The starting design is an antibody Fv that sits across a mostly helical face of its target, a SiaC family regulatory phosphoprotein domain-containing protein from Bacteroidota.

Target: MSPTKNTPEILLNPEGIIRIRGRSIHENVIVFFAPVEDWITQYIINPASVTCVDMNLEYCNSASAKVLIHVLQKITYVSLKNKKFIFNWYYEDGDDDILERGEYFAAILDVPFNFIKIS

Starting Fv: VH: EVQLQQSGTVLARPGASVKMSCEASGYNFDNSKIHWVKQRPGQGLEWIGAILPLVDLASYIQKFKGKAKLTAVTSTTSVYMELSSLTNEDSAVYYCTLRAPIPRPDYWGQGTLVTVSA VL: EIVLTQSPVTLSVTPGDSVSLSCRASRDIGNRLHWFQQTSHESPRLLIKYATERVSGIPSRFSGSGSGTDFTLSINSVETEDFGMYFCQQHYEYPLTFGGGTKLEIK

Folding the sequences together gives this model.
Amino acid sequence: MSPTKNTPEILLNPEGIIRIRGRSIHENVIVFFAPVEDWITQYIINPASVTCVDMNLEYCNSASAKVLIHVLQKITYVSLKNKKFIFNWYYEDGDDDILERGEYFAAILDVPFNFIKIS
Amino acid sequence: EVQLQQSGTVLARPGASVKMSCEASGYNFDNSKIHWVKQRPGQGLEWIGAILPLVDLASYIQKFKGKAKLTAVTSTTSVYMELSSLTNEDSAVYYCTLRAPIPRPDYWGQGTLVTVSA
Amino acid sequence: EIVLTQSPVTLSVTPGDSVSLSCRASRDIGNRLHWFQQTSHESPRLLIKYATERVSGIPSRFSGSGSGTDFTLSINSVETEDFGMYFCQQHYEYPLTFGGGTKLEIK
């Protein structure tokens, strides 16, 4: 999915590459993310050996955060099928709000995150 | 402070079902994942599954799929586990446990003893 | 799933002894290993989180070390209330798994 001013770029690759980049400030976030959630639900039935999720968000409102937590929680279930997941959370140096948002997601999901600083 | 209060001892016959509760108090229920752990007498600890009330999403280890069902009720800050088709192998103490996301304390219920006998 | 192997199965000691309990993971789990104590008929109690972080209120005689696949719980000068079962747990991936436990008993 290509980005807009209010919606992120989303890459959903069945070989285990998932990327979410940009801003998520869309008023109807549930409708925007519905195809993503549907795709993830089917993907985790027979996932790739390694599922790598790259998250590089400039802004994430609370409705988007809940949907993203739902998606990430489902992806952690690949380990119940002896598959692996890798969560990469990107943040700009000095952007404490985005870093803290990622740390809160990691706390809720209680699984390893890689926090990757970008200049 | 956080407390997890579990329902009382259950005596059941083989083939029956049992539904036990875990009521949380003193914290933000929605954001905390509730885990369920089985311990047979004199045995170790076995993870059954977990539910995240925030997104109403449960997961289970393979051997408990179809055996256990987790539900959450936000209005009463409670999680329920139903065990179906009970056998003698289901006789155990069942714990609910919670790890709050911040500051990351670890809380355990007092356990629910389930005894299955003919 | 990640298998945790605890040794020894039983450790018989006299109060005042210092002991080490081992937990080995079948794969690298970083520091996401936790140690629990279970005495009598009570719920497990968290002692050490993230391999080395002692939980508030836990006596300083308890310490944890290790990372990756090899982890150790040390008890310096065992006290009478310390006897019971000790379990390690990983929270790196689902399913969450526990070690088989080490029973610490009075000699």
């Amino acid at each position: 999915m290509s980005p807009t001013k209010n919606t992120p770029e989303i890459l959903l690759n069945p070989e285990g590459i998932i990327r979410i980049r940009g801003r998520s400030i869309h008023e109807n976030v549930i409708v925007f993310f519905a195809p993503v959630e549907d795709w993830i639900t089917q993907y985790i039935i027979n996932p790739a050996s390694v599922t790598c999720v790259d998250m590089n968000l400039e802004y994430c409102n609370s409705a988007s955060a809940k949907v993203l937590i739902h998606v990430l929680q489902k992806i952690t279930y690949v380990s119940l099928k002896n598959k692996k997941f890798i969560f990469n959370w990107y943040y700009e140096d000095g952007d404490d709000d985005i870093l803290e948002r990622g740390e809160y997601f990691a706390a809720i999901l209680d699984v390893p995150f890689n926090f990757i600083k970008i200049s | 402070e956080v407390q997890l209060q579990q329902s009382g001892t259950v005596l059941a016959r083989p083939g029956a079902s049992v539904k036990m509760s875990c009521e949380a108090s003193g914290y933000n229920f929605d954001n905390s994942k509730i885990h369920w752990v089985k311990q047979r007498p004199g045995q170790g600890l076995e993870w059954i599954g977990a539910i995240l009330p925030l997104v109403d999403l449960a997961s289970y280890i393979q051997k408990f799929k179809g055996k256990a069902k987790l539900t959450a009720v936000t209005s009463t800050t409670s999680v329920y586990m139903e065990l179906s088709s009970l056998t003698n192998e289901d006789s155990a103490v069942y714990y609910c446990t919670l790890r709050a996301p911040i500051p990351r304390p670890d809380y355990w219920g007092q356990g629910t003893l389930v005894t299955v006998s003919a | 799933e990640i298998v945790l192997t605890q040794s020894p199965v039983t450790l018989s000691v006299t109060p005042g002894d210092s002991v080490s309990l081992s937990c080995r993971a079948s794969r690298d789990i970083g520091n996401r290993l936790h140690w629990f104590q279970q005495t009598s008929h009570e719920s497990p109690r968290l002692l050490i989180k993230y391999a080395t972080e002692r939980v508030s209120g836990i006596p300083s005689r308890f310490s944890g070390s290790g990372s990756g696949t090899d982890f150790t719980l040390s008890i310096n000068s065992v006290e009478t209330e310390d006897f019971g079962m000790y379990f390690c747990q990983q929270h790196y991936e689902y399913p969450l798994t526990f070690g088989g436990g080490t029973k610490l008993e009075i000699k």

The structures and effects on binding described here are a prediction model's presumably sensible estimates, not measurements. HC and LC mark the antibody's heavy and light chains, and numbering is sequential along each chain.

HC Leu52, Leu54, Val55 and Leu57 of CDR-H2 lie against the target's helices, around Ile69, His70, Tyr77 and Ile108. CDR-H3 covers target Tyr104 and Ala107, while CDR-L3 reaches Ser79, Leu80 and Pro112. Target Asp110, in a loop, is surrounded by HC Arg99, HC Arg104, LC Arg32 and LC His91. Each trial is made on the best design so far, the template, and compared with it.

Trial 1, HC L54D + L57S, ranks far worse. In the template, HC Leu54 rests on target Lys66 and Ile69, and HC Leu57 on His70, Gln73 and Tyr77. The variant cannot be placed reliably, so its contacts are unknown. Replacing both leucines with short polar groups probably strips too much nonpolar surface from CDR-H2, though neither swap can be singled out.

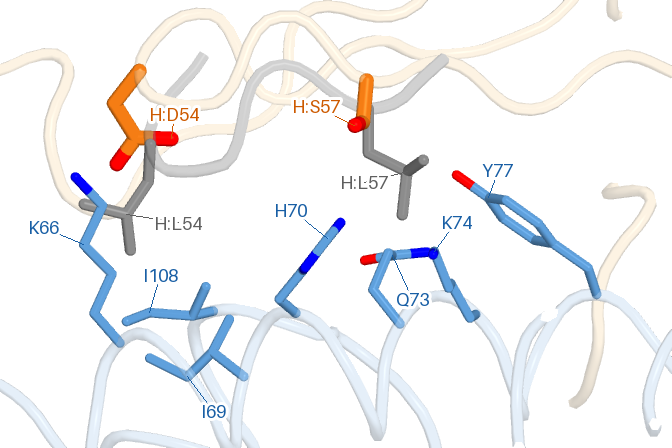
HC L54D + L57S laid onto the template's pose, with old side chains gray, new ones orange, and target residues including Lys66, Ile69, His70 and Tyr77 blue. Only one of the repeated predictions is pictured each time, with dashes for its possible hydrogen bonds; only those that persist from model to model count as bonds in the text.

In trial 2, HC L52I + S59F, predicted affinity falls steeply. These CDR-H2 positions originally meet target Ile108 and Tyr77, respectively, and again no dependable pose emerges. Isoleucine branches nearer the backbone than leucine, and phenylalanine is much larger than serine, so either could spoil a close fit.

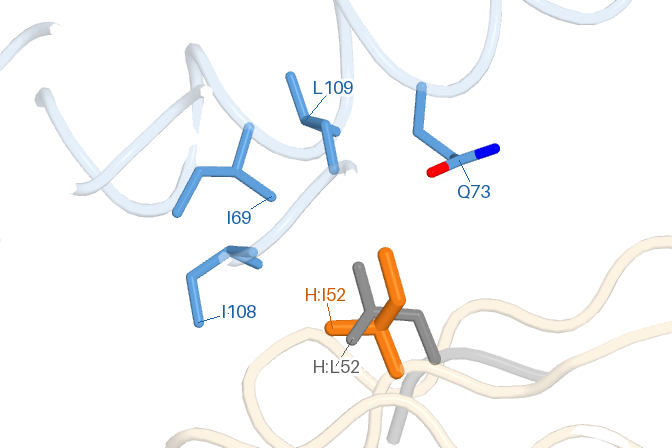
HC L52I beside target Ile69, Gln73, Ile108 and Leu109.

Trial 3 pairs HC L57I + LC Y92T and gives a poorer predicted binder. HC Ile57 keeps the leucine's partners and adds target Lys74, whereas LC Thr92 in CDR-L3 only grazes target Pro112, which the tyrosine covered. Elsewhere HC Trp47 gains target Leu80, but losses include the hydrogen bond from LC Arg32 to the target's Asp110 backbone. Aromatic rings sit well against proline, making the lost tyrosine a plausible but unproven cause.

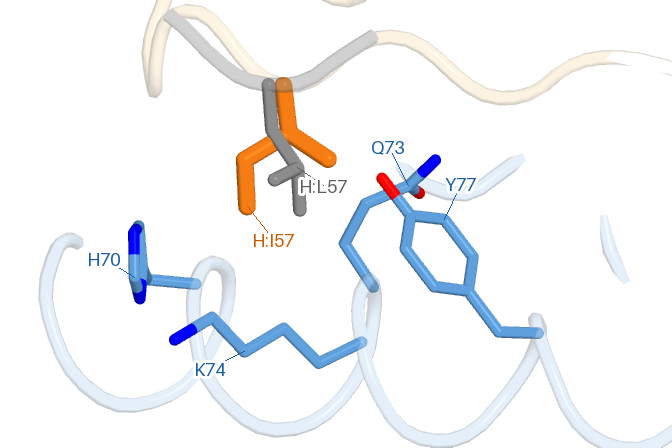
HC L57I with target His70, Gln73, Lys74 and Tyr77.

With HC P101L + LC R27N in trial 4, predicted binding is improved. LC Arg27 in CDR-L1 lay near the similarly positive target Lys84. The neutral asparagine makes no lasting contact, and that lysine now forms a salt bridge with LC Glu93. In CDR-H3, HC Leu101 touches target Ala107, where the proline touched Ile108 as well, and HC Arg104 lets go of target Ala107 and Asp110. Relief of repulsion is an attractive explanation, but the swaps are not tested separately. Both enter the template.

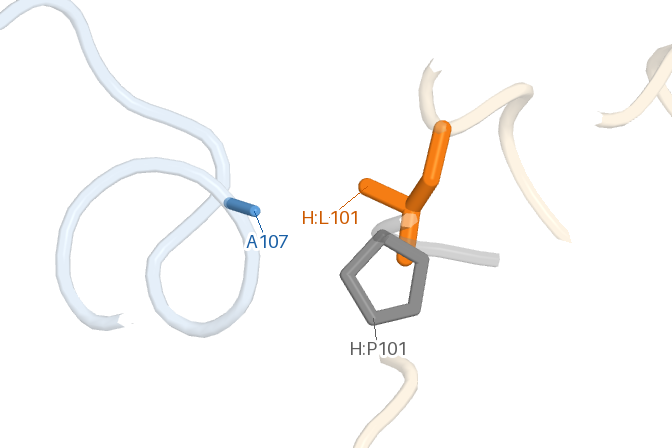
HC P101L next to target Ala107, with the old binder laid onto the new pose.

Trial 5, LC Y94L, scores above that new template. The tyrosine in CDR-L3 was lying against target Leu80 and Val111. Leucine meets target Tyr77 and Leu80 and preserves the backbone hydrogen bond to Ser79. Meanwhile LC Arg32 recovers contacts it had at the start with target Asp110 and Val111, although HC Ala58 loses a backbone hydrogen bond to target Tyr77. The smaller nonpolar side chain seems to let the light chain settle more favorably, and it is carried forward.

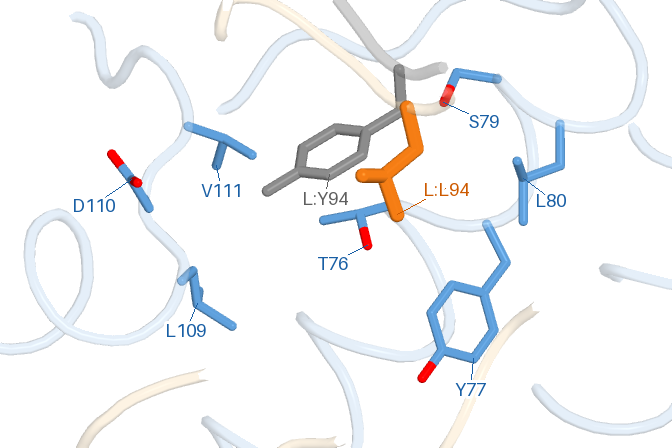
LC Y94L among target Thr76, Tyr77, Ser79, Leu80 and Val111.

Trial 6, HC I102L + P103I, is a much poorer predicted binder. Neither CDR-H3 position holds a steady contact in the template or the variant. Yet LC Leu94 loses target Tyr77, LC Glu93 loses Ser79, and LC Arg32 loses its bond to the Asp110 backbone. The effect is presumably indirect, perhaps a change in loop shape that shifts the Fv.

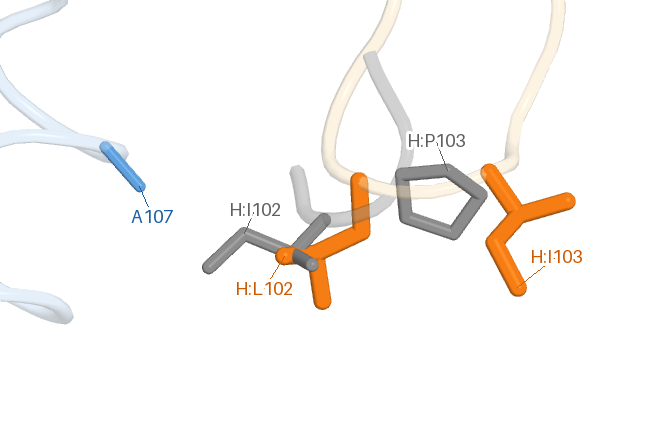
HC I102L + P103I with target Ala107.

For LC R32Y + H91S, trial 7, predicted binding is greatly reduced. LC Arg32 in CDR-L1 forms a salt bridge with target Asp110, hydrogen-bonds to the backbone of Asp110 and Val111, and leans on Val111 and Pro112. LC His91 in CDR-L3 also touches and hydrogen-bonds to that aspartate. Afterwards, only the tyrosine's contact with target Pro112 remains. An enclosed carboxylate needs polar partners to replace water, so their removal probably explains the drop.

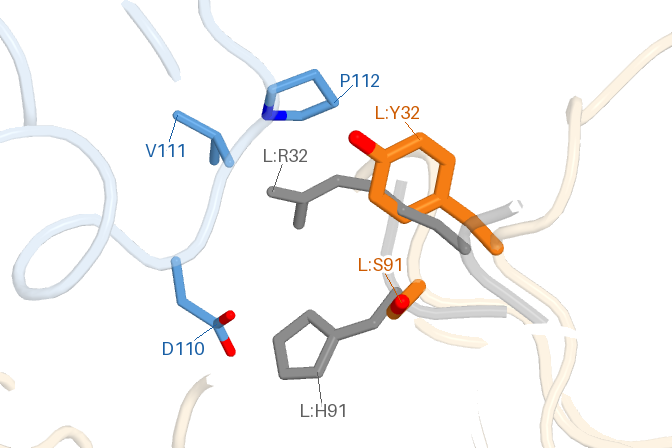
LC R32Y + H91S facing target Asp110, Val111 and Pro112.

HC L52A, in trial 8, scores far below the template. The leucine reaches from CDR-H2 to target Ile108, and with alanine there is no trustworthy pose to inspect. A methyl group is probably too short to fill this nonpolar spot. Trial 2 hints that shape may matter too, but its second swap leaves that open.

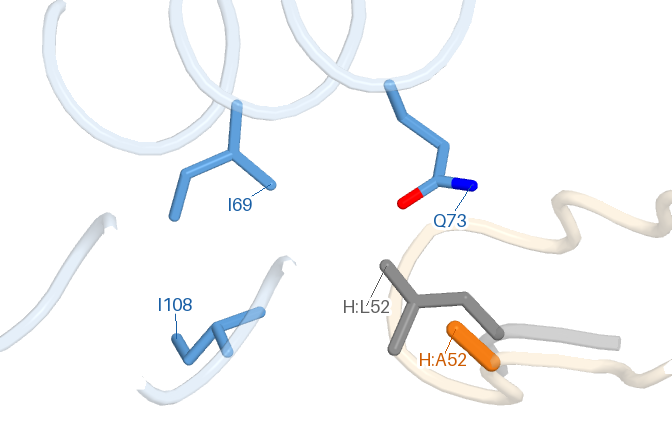
HC L52A laid onto the template's pose, near target Ile69, Gln73 and Ile108.

Trial 9 takes LC R32Y alone, and predicted affinity falls. Tyrosine still lies against target Val111 and Pro112, but the salt bridge to Asp110 and the hydrogen bonds to the target backbone are gone. Covering the surface apparently cannot replace arginine's charge and donors. The loss is smaller than in trial 7, suggesting that the histidine swap contributed there.

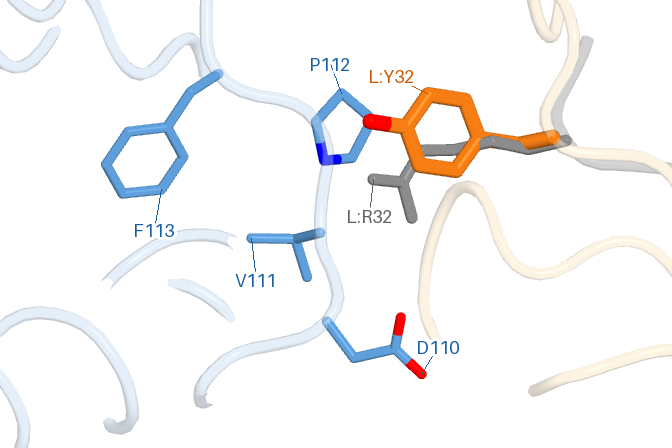
LC R32Y with target Asp110, Val111, Pro112 and Phe113.

The combination HC I102L + LC R32Y in trial 10 ranks far worse. Of the arginine's partners, LC Tyr32 retains only target Pro112, and CDR-L3 loses side-chain contacts with target Tyr77 and Ser79. HC position 102 has no steady partner as either residue. Comparison with trial 9 implies that the leucine adds a cost, possibly through the conformation of CDR-H3.

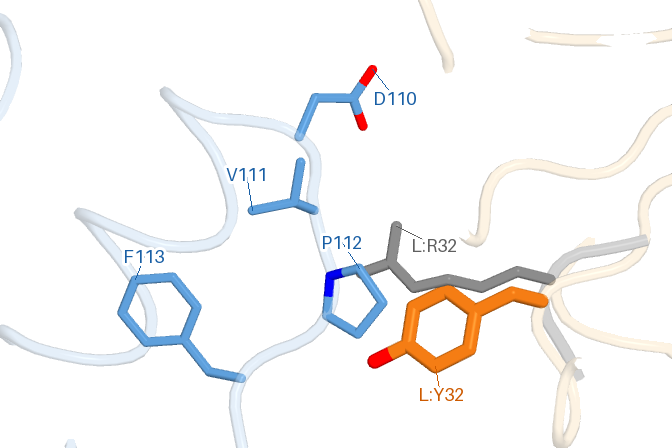
LC R32Y in the paired variant, beside target Asp110 through Phe113.

In trial 11, HC P103I by itself sharply reduces predicted binding. Neither proline nor isoleucine engages the target, but HC Leu101 comes off target Ala107, and LC Arg32 loses its bond to the Asp110 backbone and its packing against Val111. Proline restricts the backbone, so it may hold CDR-H3 in a shape that supports these contacts.

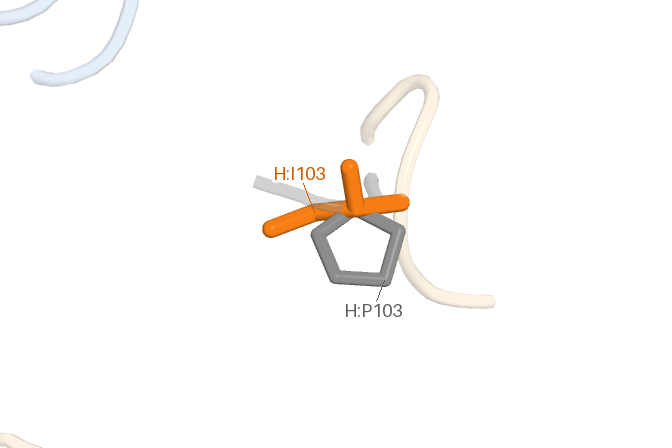
HC P103I, with no target residue near enough to draw.

Trial 12, LC H91S alone, yields a far poorer predicted binder. Histidine presses against target Asp110 and hydrogen-bonds to it, while serine scarcely reaches it. Although serine can donate a hydrogen bond, it appears too short to do so here, and keeping LC Arg32 does not compensate.

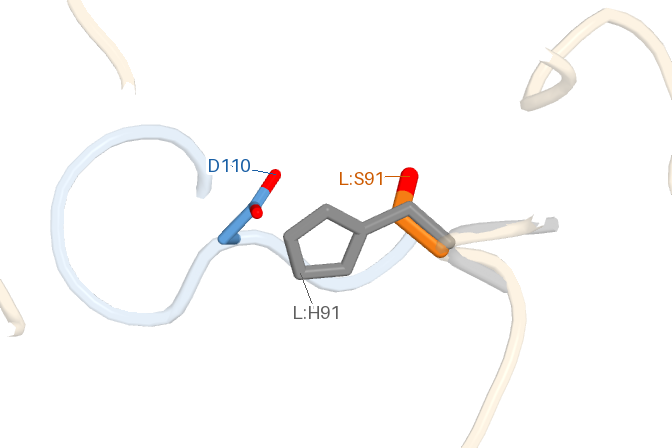
LC H91S opposite target Asp110.

Predicted affinity falls a long way with HC V55A in trial 13. Both valine and alanine touch target His70 from CDR-H2, and the only contact lost is between neighboring HC Leu54 and target Ile108. The loop may fit less snugly, but the contacts do not explain so large an effect.

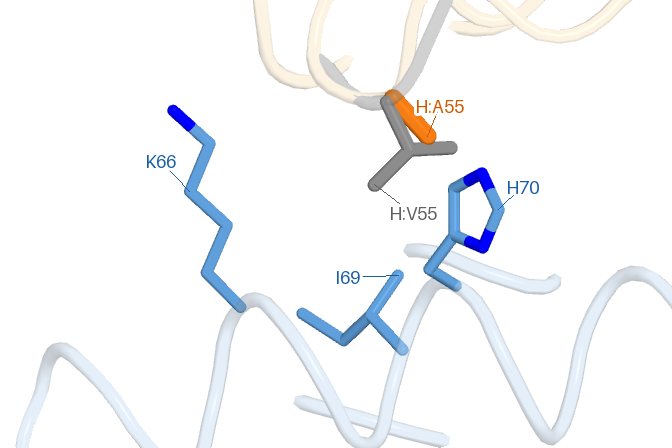
HC V55A alongside target Lys66, Ile69 and His70.

Trial 14, LC Y92D, scores far below the template. Aspartate gives up the tyrosine's contact with target Pro112, and LC Arg32 loses its salt bridge and backbone hydrogen bond to target Asp110. HC Lys33 and His35 pick up contacts with that target aspartate, while HC Leu101 loses Ala107. As in trial 3, the missing ring probably matters, and a new negative charge may also disturb the pairing around target Asp110.

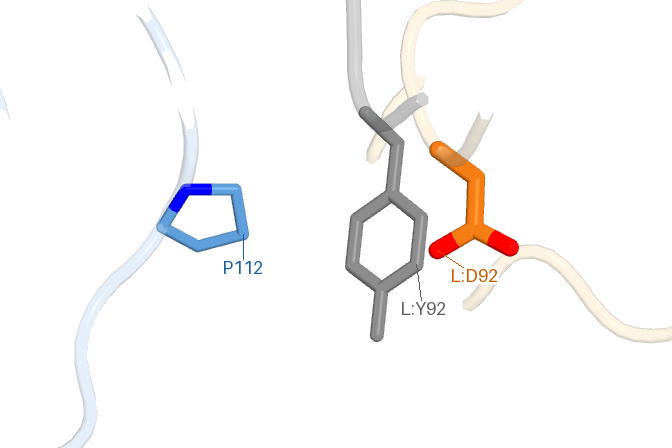
LC Y92D beside target Pro112.

The best design is therefore the template from trial 5, carrying HC P101L + LC R27N + LC Y94L. It ranks far better than the start, and its interface is predicted with moderate confidence.

Final Fv: VH: EVQLQQSGTVLARPGASVKMSCEASGYNFDNSKIHWVKQRPGQGLEWIGAILPLVDLASYIQKFKGKAKLTAVTSTTSVYMELSSLTNEDSAVYYCTLRALIPRPDYWGQGTLVTVSA VL: EIVLTQSPVTLSVTPGDSVSLSCRASNDIGNRLHWFQQTSHESPRLLIKYATERVSGIPSRFSGSGSGTDFTLSINSVETEDFGMYFCQQHYELPLTFGGGTKLEIK

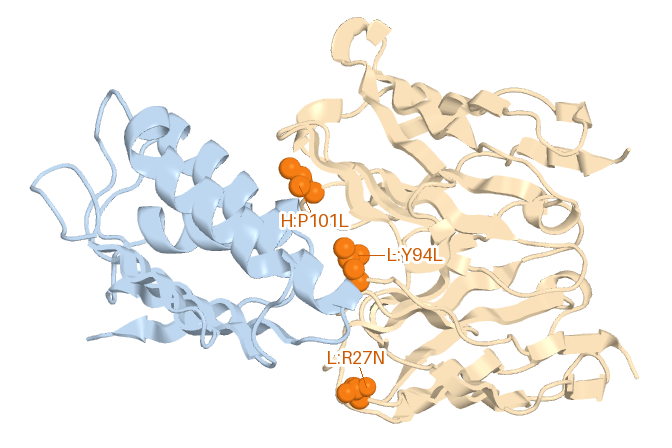
The whole final complex, with the target pale blue, the binder pale orange and side chains that differ from the start as orange spheres.

The predictions favor a binder that surrounds target Asp110 with positive charge and hydrogen-bond donors of sufficient reach. LC Arg32 and His91 are each supported by a single swap, while HC Arg99 supplies an untested salt bridge. Along the helices, the preference is for substantial nonpolar side chains: HC Leu52 on target Ile108, HC Val55 on His70 and, on evidence from paired swaps, HC Leu54 and Leu57. At LC 94, leucine is favored over tyrosine against target Tyr77 and Leu80, whereas LC 92 seems to want its aromatic ring on target Pro112. A neutral LC 27 near target Lys84 and a leucine at HC 101 are favored as a pair.

The same predictions argue against shortening the CDR-H2 hydrophobic residues or making them polar, removing the light chain's partners for target Asp110, and placing an acid at LC 92. They also favor leaving HC Pro103, and probably Ile102, in place, even though neither steadily touches the target in the final design.